Engineer: The target is a DUF167 domain protein from Hypocreales.

Target sequence: MASPASAAVRFLAASKKAPQGVLQLRLHVKPGASRNREGIQAVTEDAIELCVAAQAKDGEANQAVIEVLSEVLDIPKSKLVLAQGARSRDKTVVVQDFKGDGALYANTVLELLHKASSAAS

Starting minibinder sequence: SSREEVARLLREFRGLLEEYSEEEARILHMSMVARESPGNPLLQRLLEGARAARNAEEVIRAAQELIQ

Analyst: All structures and binding changes here are computational predictions, not measurements.

Engineer: Do I27L and R51H together make this a weaker binder of the target?

Analyst: Yes, it is predicted to be weaker, so the starting design remains the running best. Binder Ile27, in helix 2, rests against target Leu12, while binder Arg51, in helix 3, touches target Leu82 and hydrogen-bonds to its backbone. The mutant has no reliable placement on the target, so its contacts cannot explain the decline.

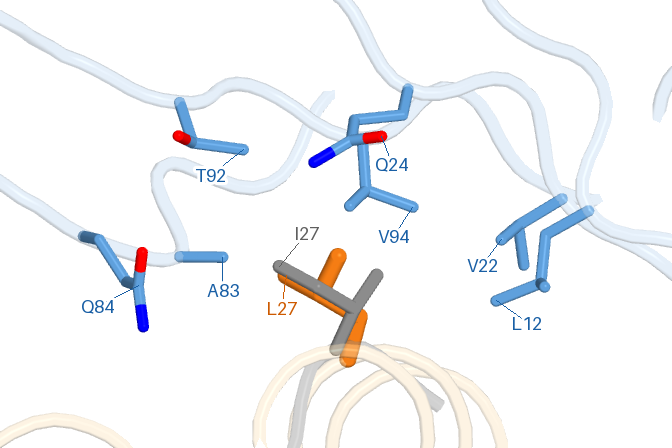
I27L, with the old side chain gray, the new one orange, and target residues including Leu12, Gln24 and Val94 blue. These views use one predicted model apiece and draw its polar contacts as dashes; the discussion ignores those that don't recur across predictions.

Engineer: Does E23N undermine what the running best already does well?

Analyst: Yes, it undermines predicted binding. Binder Glu23, in helix 2, forms a salt bridge with target Arg26 and a hydrogen bond with target Gln24. Asparagine, shorter and neutral, trades both for a hydrogen bond to target Gln84, apparently a poor exchange.

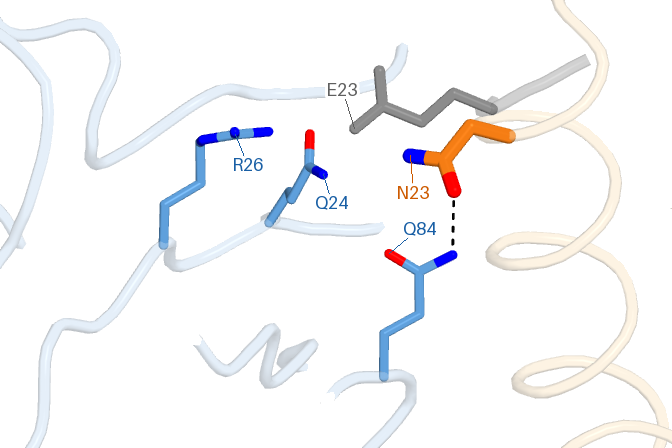
E23N beside target Gln24, Arg26 and Gln84.

Engineer: What is the effect of R51A on how well the binder recognises the target?

Analyst: Predicted recognition improves greatly, and this mutant becomes the running best. The arginine's contacts with target Leu82 give way to hydrogen bonds between the alanine's backbone and that of target Gly85 and Ala86. A small side chain probably lets helix 3 approach this loop. Elsewhere, binder Arg26 and Met32 gain packing against target Gln84 and Lys17 respectively, although binder Glu19 and Tyr20 lose hydrogen bonds.

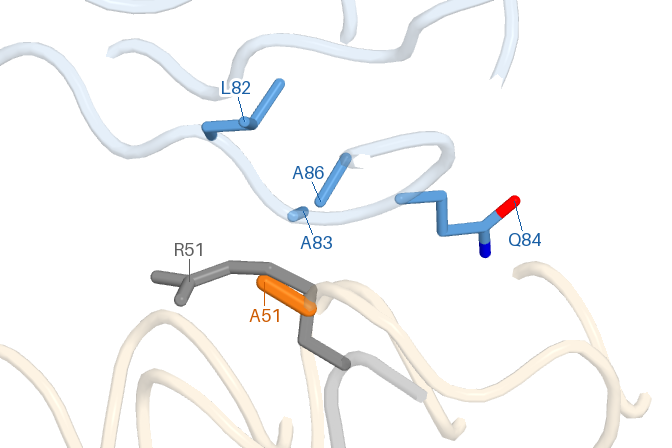
R51A beside target Leu82, Ala83, Gln84 and Ala86.

Engineer: Does A51T, at that same position, make the binder weaker?

Analyst: Yes, far weaker in the prediction, so alanine stays. Threonine loses the backbone hydrogen bonds and only grazes target Leu82 and Ala83, and binder Arg26 leaves target Gln84. Threonine branches right next to the backbone, which may hinder a close approach.

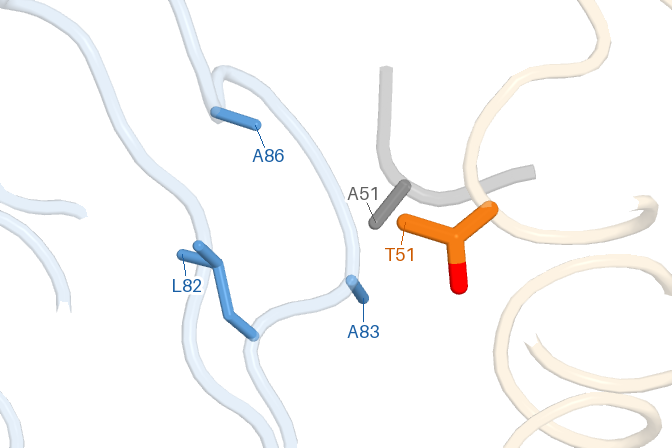
A51T with target Leu82, Ala83 and Ala86.

Engineer: Do I27V and A34H undermine the running best's hold on the target?

Analyst: No, they are predicted to build on it, and both carry forward. Binder Val27 keeps the isoleucine's packing against target Leu12, Gln24 and Val94, giving up Thr92. Further along helix 2, His34 retains the alanine's contact with target Val81, reaches target Ser78 and hydrogen-bonds to target Gln96. Binder Glu23 also gains packing against target Gln24. The histidine's polar ring plausibly helps, but neither replacement can be credited alone.

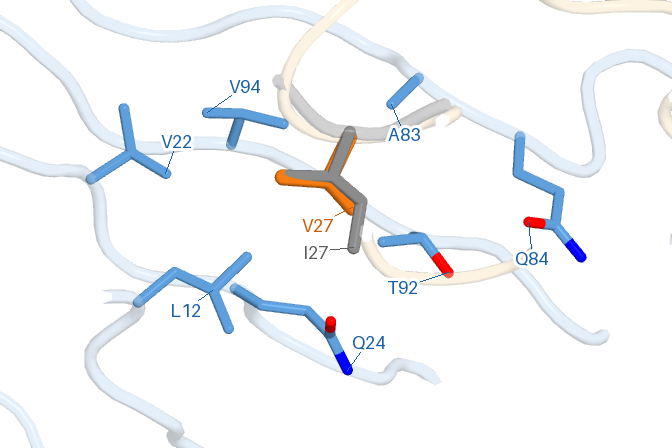
I27V among target residues including Leu12, Gln24, Thr92 and Val94.

Engineer: Help me understand how H34P affects recognition of the target.

Analyst: Modelled recognition suffers badly. Proline keeps none of the histidine's contacts with target Ser78, Val81 and Gln96, and binder Ser31 also loses its hydrogen bond to that glutamine. Lacking a backbone amide hydrogen, proline may distort helix 2 and so disturb its neighbours.

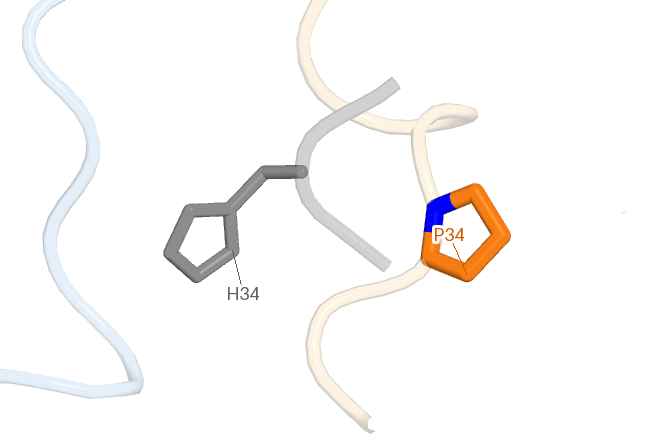
H34P, with the old binder laid onto the new pose and no target residue near enough to draw.

Engineer: Do M30A and L47E make this a weaker binder?

Analyst: No, a stronger one is predicted, and this mutant is the new running best. Binder position 30, in helix 2, still lies against target Ala83, and position 47, in helix 3, still only brushes target Val81. Binder His34 shifts its hydrogen bond from target Gln96 to the backbone of target Ser78, while losing its packing against that serine. These contacts do not clearly explain the gain or show which replacement supplies it.

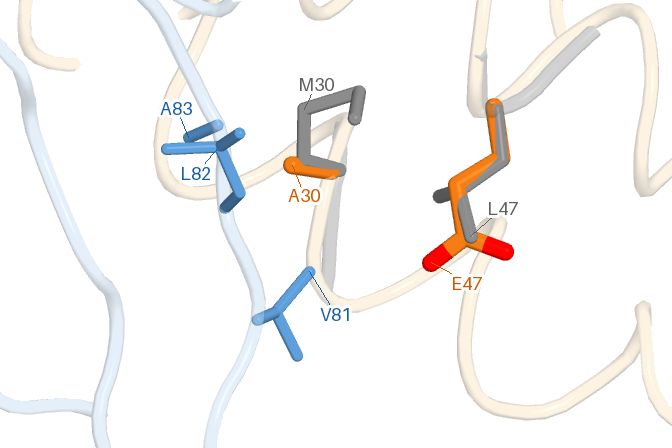
M30A and L47E near target Val81, Leu82 and Ala83.

Engineer: Do E24Q and R35W undermine what the running best does well?

Analyst: Yes, severely, according to the prediction. In helix 2, binder Glu24 pairs with target Arg10 and lies against Leu12, while binder Arg35 pairs with target Asp97 and hydrogen-bonds to Gln20. The replacements remove both charges, so lost salt bridges are a likely cause, though the mutant's binding arrangement is too uncertain to inspect.

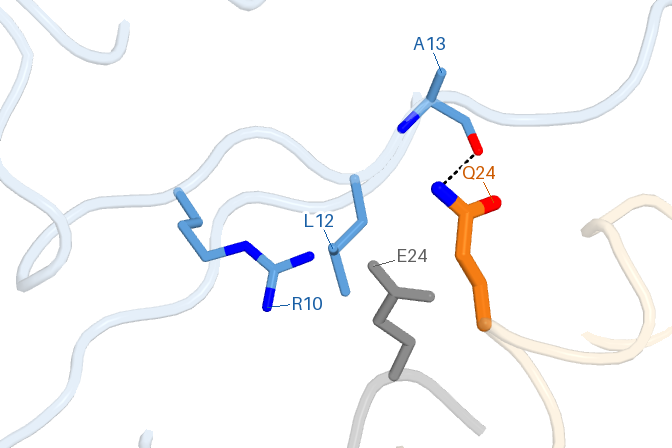
E24Q beside target Arg10, Leu12 and Ala13.

Engineer: I wonder what V27S and R54E do to recognition.

Analyst: Predicted recognition looks essentially the same, and neither replacement is kept. Binder Ser27 gives up the valine's contacts with target Leu12 and Val94 but stays against target Gln24 and hydrogen-bonds to it, as binder Glu23 stops doing so. New contacts from binder Gly15 and Glu18 to target Lys17 may offset the losses. Binder position 54, in a loop, makes no lasting contact with either side chain.

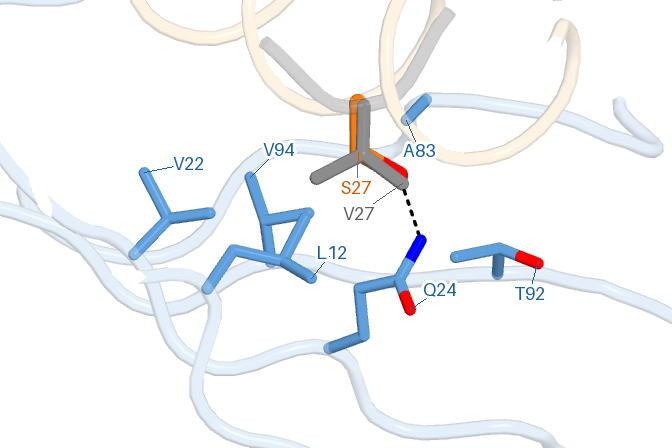
V27S among target residues including Leu12, Gln24 and Val94.

Engineer: Does R35Y on its own make the binder weaker?

Analyst: Yes, it is expected to be much weaker. Tyrosine cannot reproduce the arginine's salt bridge to target Asp97, and its rigid ring may be badly placed to reach target Gln20. No dependable complex emerges to confirm that reading, but this single replacement does point to the importance of binder Arg35.

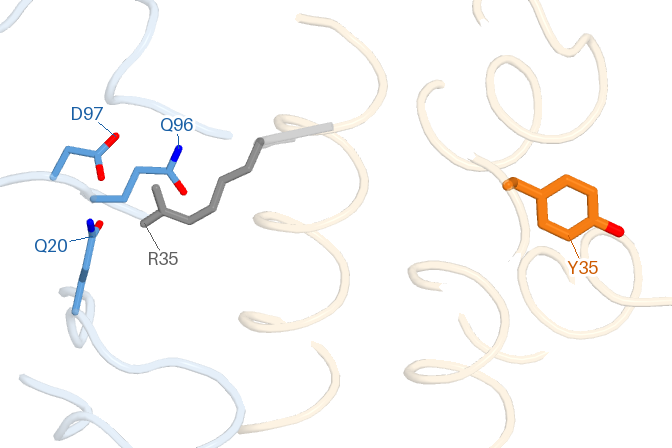
R35Y laid onto the earlier design's pose, with target Gln20, Gln96 and Asp97.

Engineer: Do S31L and A51I undercut the running best?

Analyst: Yes, computed binding falls. In helix 2, Leu31 exchanges the serine's hydrogen bond to target Gln96 for contact with target Val81. Binder Ile51 keeps the backbone bonds to target Gly85 and Ala86 and extends the packing from Leu82 to Ala83 and Ala86. However, binder Val27 loses target Leu12 and Gln24. The added bulk may shift helix 2, though each replacement's share is unclear.

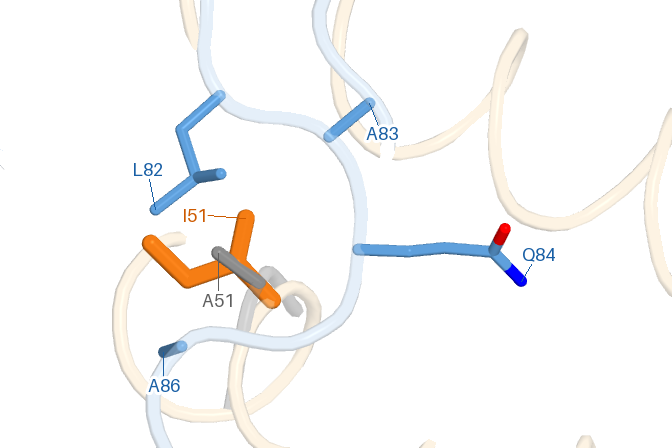
A51I with target Leu82, Ala83, Gln84 and Ala86.

Engineer: How do S31N and A50F affect recognition of the target?

Analyst: Recognition is predicted to suffer. Binder Asn31 preserves the hydrogen bond to target Gln96 and adds contact with target Val22. In helix 3, Phe50 hardly meets target Ala83, like the alanine before it. Binder Glu23 loses its packing against target Gln24, but helix 1 gains contacts with target Lys17, so the contacts leave this decline largely unexplained.

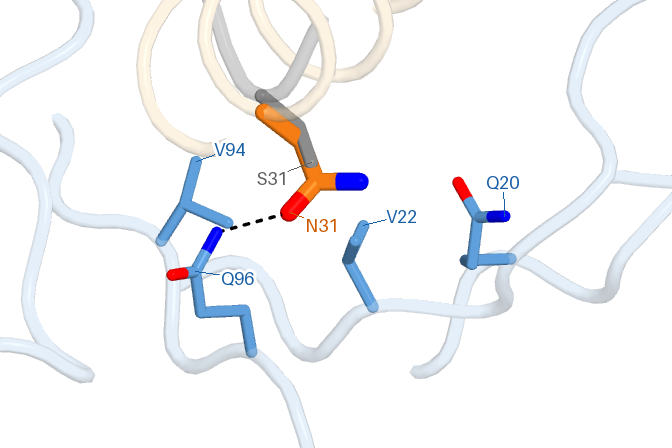
S31N beside target Gln20, Val22, Val94 and Gln96.

Engineer: Is the mutant with H34Y and R35L a weaker binder?

Analyst: Yes, its predicted binding is far weaker. It replaces binder His34, which touches target Val81 and bonds to the Ser78 backbone, and binder Arg35, which engages target Gln20 and Asp97. The mutant cannot be positioned with confidence. Leucine's side chain offers neither charge nor hydrogen bonds, which could be enough to explain the drop, leaving the tyrosine's effect unknown.

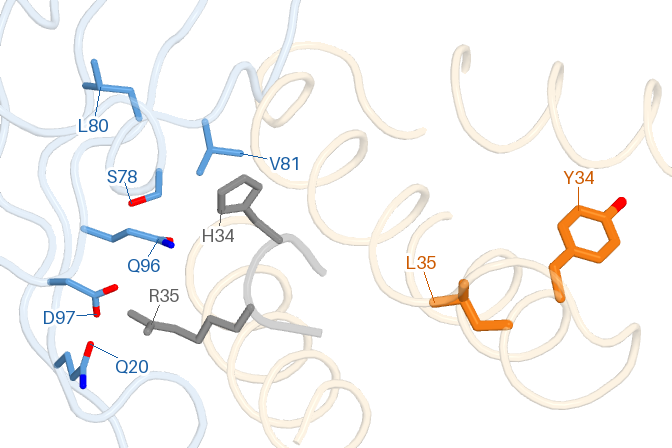
H34Y and R35L laid onto the earlier design's pose, near target residues including Gln20, Ser78, Val81 and Asp97.

Engineer: Does E23S undermine what the running best achieves?

Analyst: Yes, it sharply undermines modelled binding. Serine loses the glutamate's hold on target Arg26 and Gln24 and merely skims target Gln84. The losses spread: binder Val27 leaves target Gln24, and binder Ala51 loses its backbone bond to target Gly85. As with asparagine, a shorter, neutral side chain seems unable to anchor this end of helix 2.

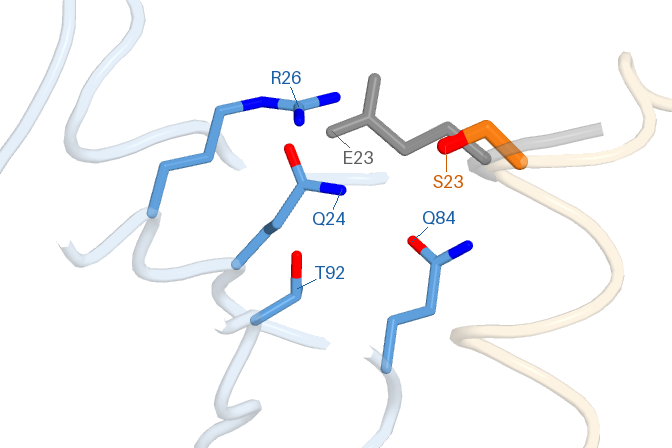
E23S with target Gln24, Arg26, Gln84 and Thr92.

Engineer: What happens to recognition with R35Q and A50K?

Analyst: It suffers greatly in the prediction. Binder Ala50 has only a glancing contact with target Ala83, whereas binder Arg35 has a salt bridge with target Asp97 that neutral glutamine cannot make. Losing that charge fits the other replacements of this arginine, but the mutant's pose is uncertain and the lysine may contribute too.

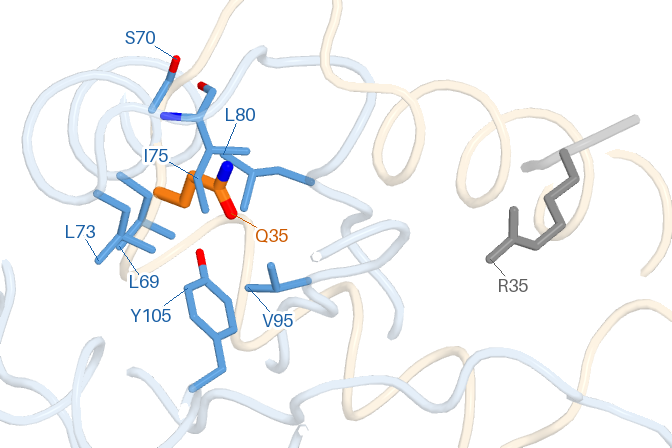
R35Q laid onto the earlier design's pose, with target residues including Leu73, Ile75, Leu80 and Val95.

Engineer: Do S31E and M32S make the binder weaker?

Analyst: Yes, by a large predicted margin. Binder Glu31 still hydrogen-bonds to target Gln96 and gains packing against it and Val22, but it brings a negative charge close to target Asp97. Next door, binder Ser32 loses the methionine's contact with target Lys17. Charge repulsion and lost packing are both plausible causes.

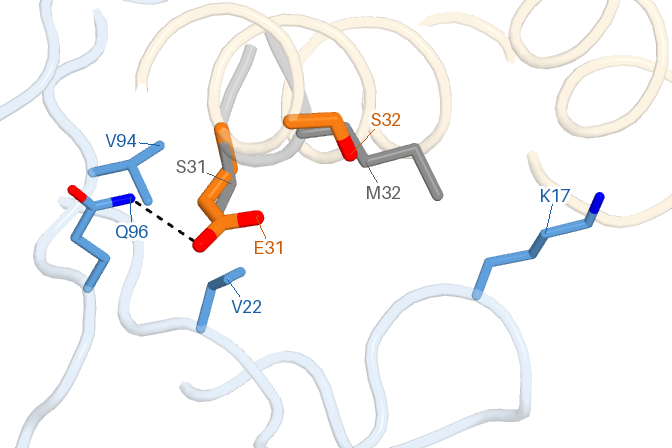
S31E and M32S with target Lys17, Val22, Val94 and Gln96.

Engineer: Does L28Y undermine the running best's fit to the target?

Analyst: Yes, expected binding drops steeply. Binder Leu28, in helix 2, makes a hydrophobic contact with target Leu12. A larger ring with a polar tip may not fit there, although the mutant has no trustworthy bound structure to show it.

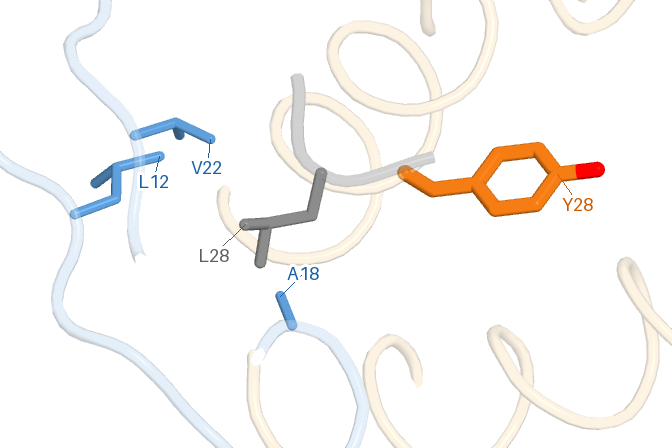
L28Y laid onto the earlier design's pose, beside target Leu12, Ala18 and Val22.

Engineer: Which design comes out best overall?

Analyst: The one carrying I27V, M30A, A34H, L47E and R51A. It is predicted to bind far better than the start, and its interface is modelled with confidence.

Final sequence: SSREEVARLLREFRGLLEEYSEEEARVLHASMVHRESPGNPLLQRLEEGAAAARNAEEVIRAAQELIQ

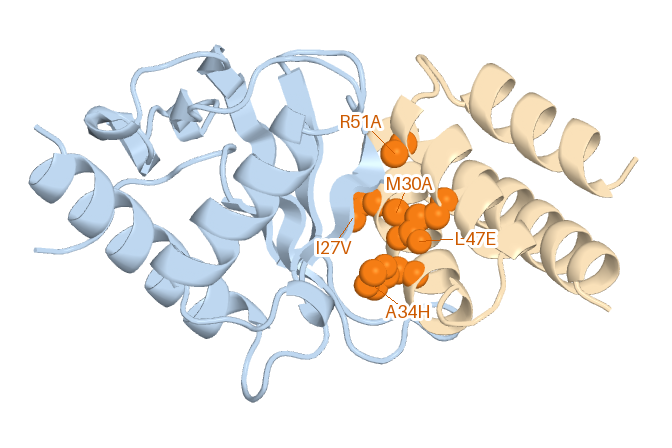
The whole final complex, with the target pale blue, the binder pale orange, and side chains that differ from the start as orange spheres.

Engineer: What does this target want from a binder?

Analyst: The predictions favor a helix lying across the target's strands with a charged anchor near each end: binder Glu23 for target Arg26 and Gln24, and binder Arg35 for target Asp97 and Gln20. Binder Glu24 adds a salt bridge to target Arg10, though its individual value is not isolated.

Between the anchors, they favor modest side chains. Binder Leu28 and Val27 cover target Leu12, with serine tolerated at 27 in a paired replacement, and small, neutral Ser31 bonds to target Gln96. Binder Ala30 against target Ala83 and binder His34 by target Ser78 and Val81 each belong to a favorable pair. On helix 3, alanine at 51 gives the clearest gain, probably by letting the two backbones meet at target Gly85 and Ala86.

The predictions disfavor short, neutral residues at binder position 23, loss of the arginine at 35, tyrosine at 28, proline at 34 and larger side chains at 51. Bulk or negative charge at 31 also looks unfavorable, though that evidence comes only from paired replacements.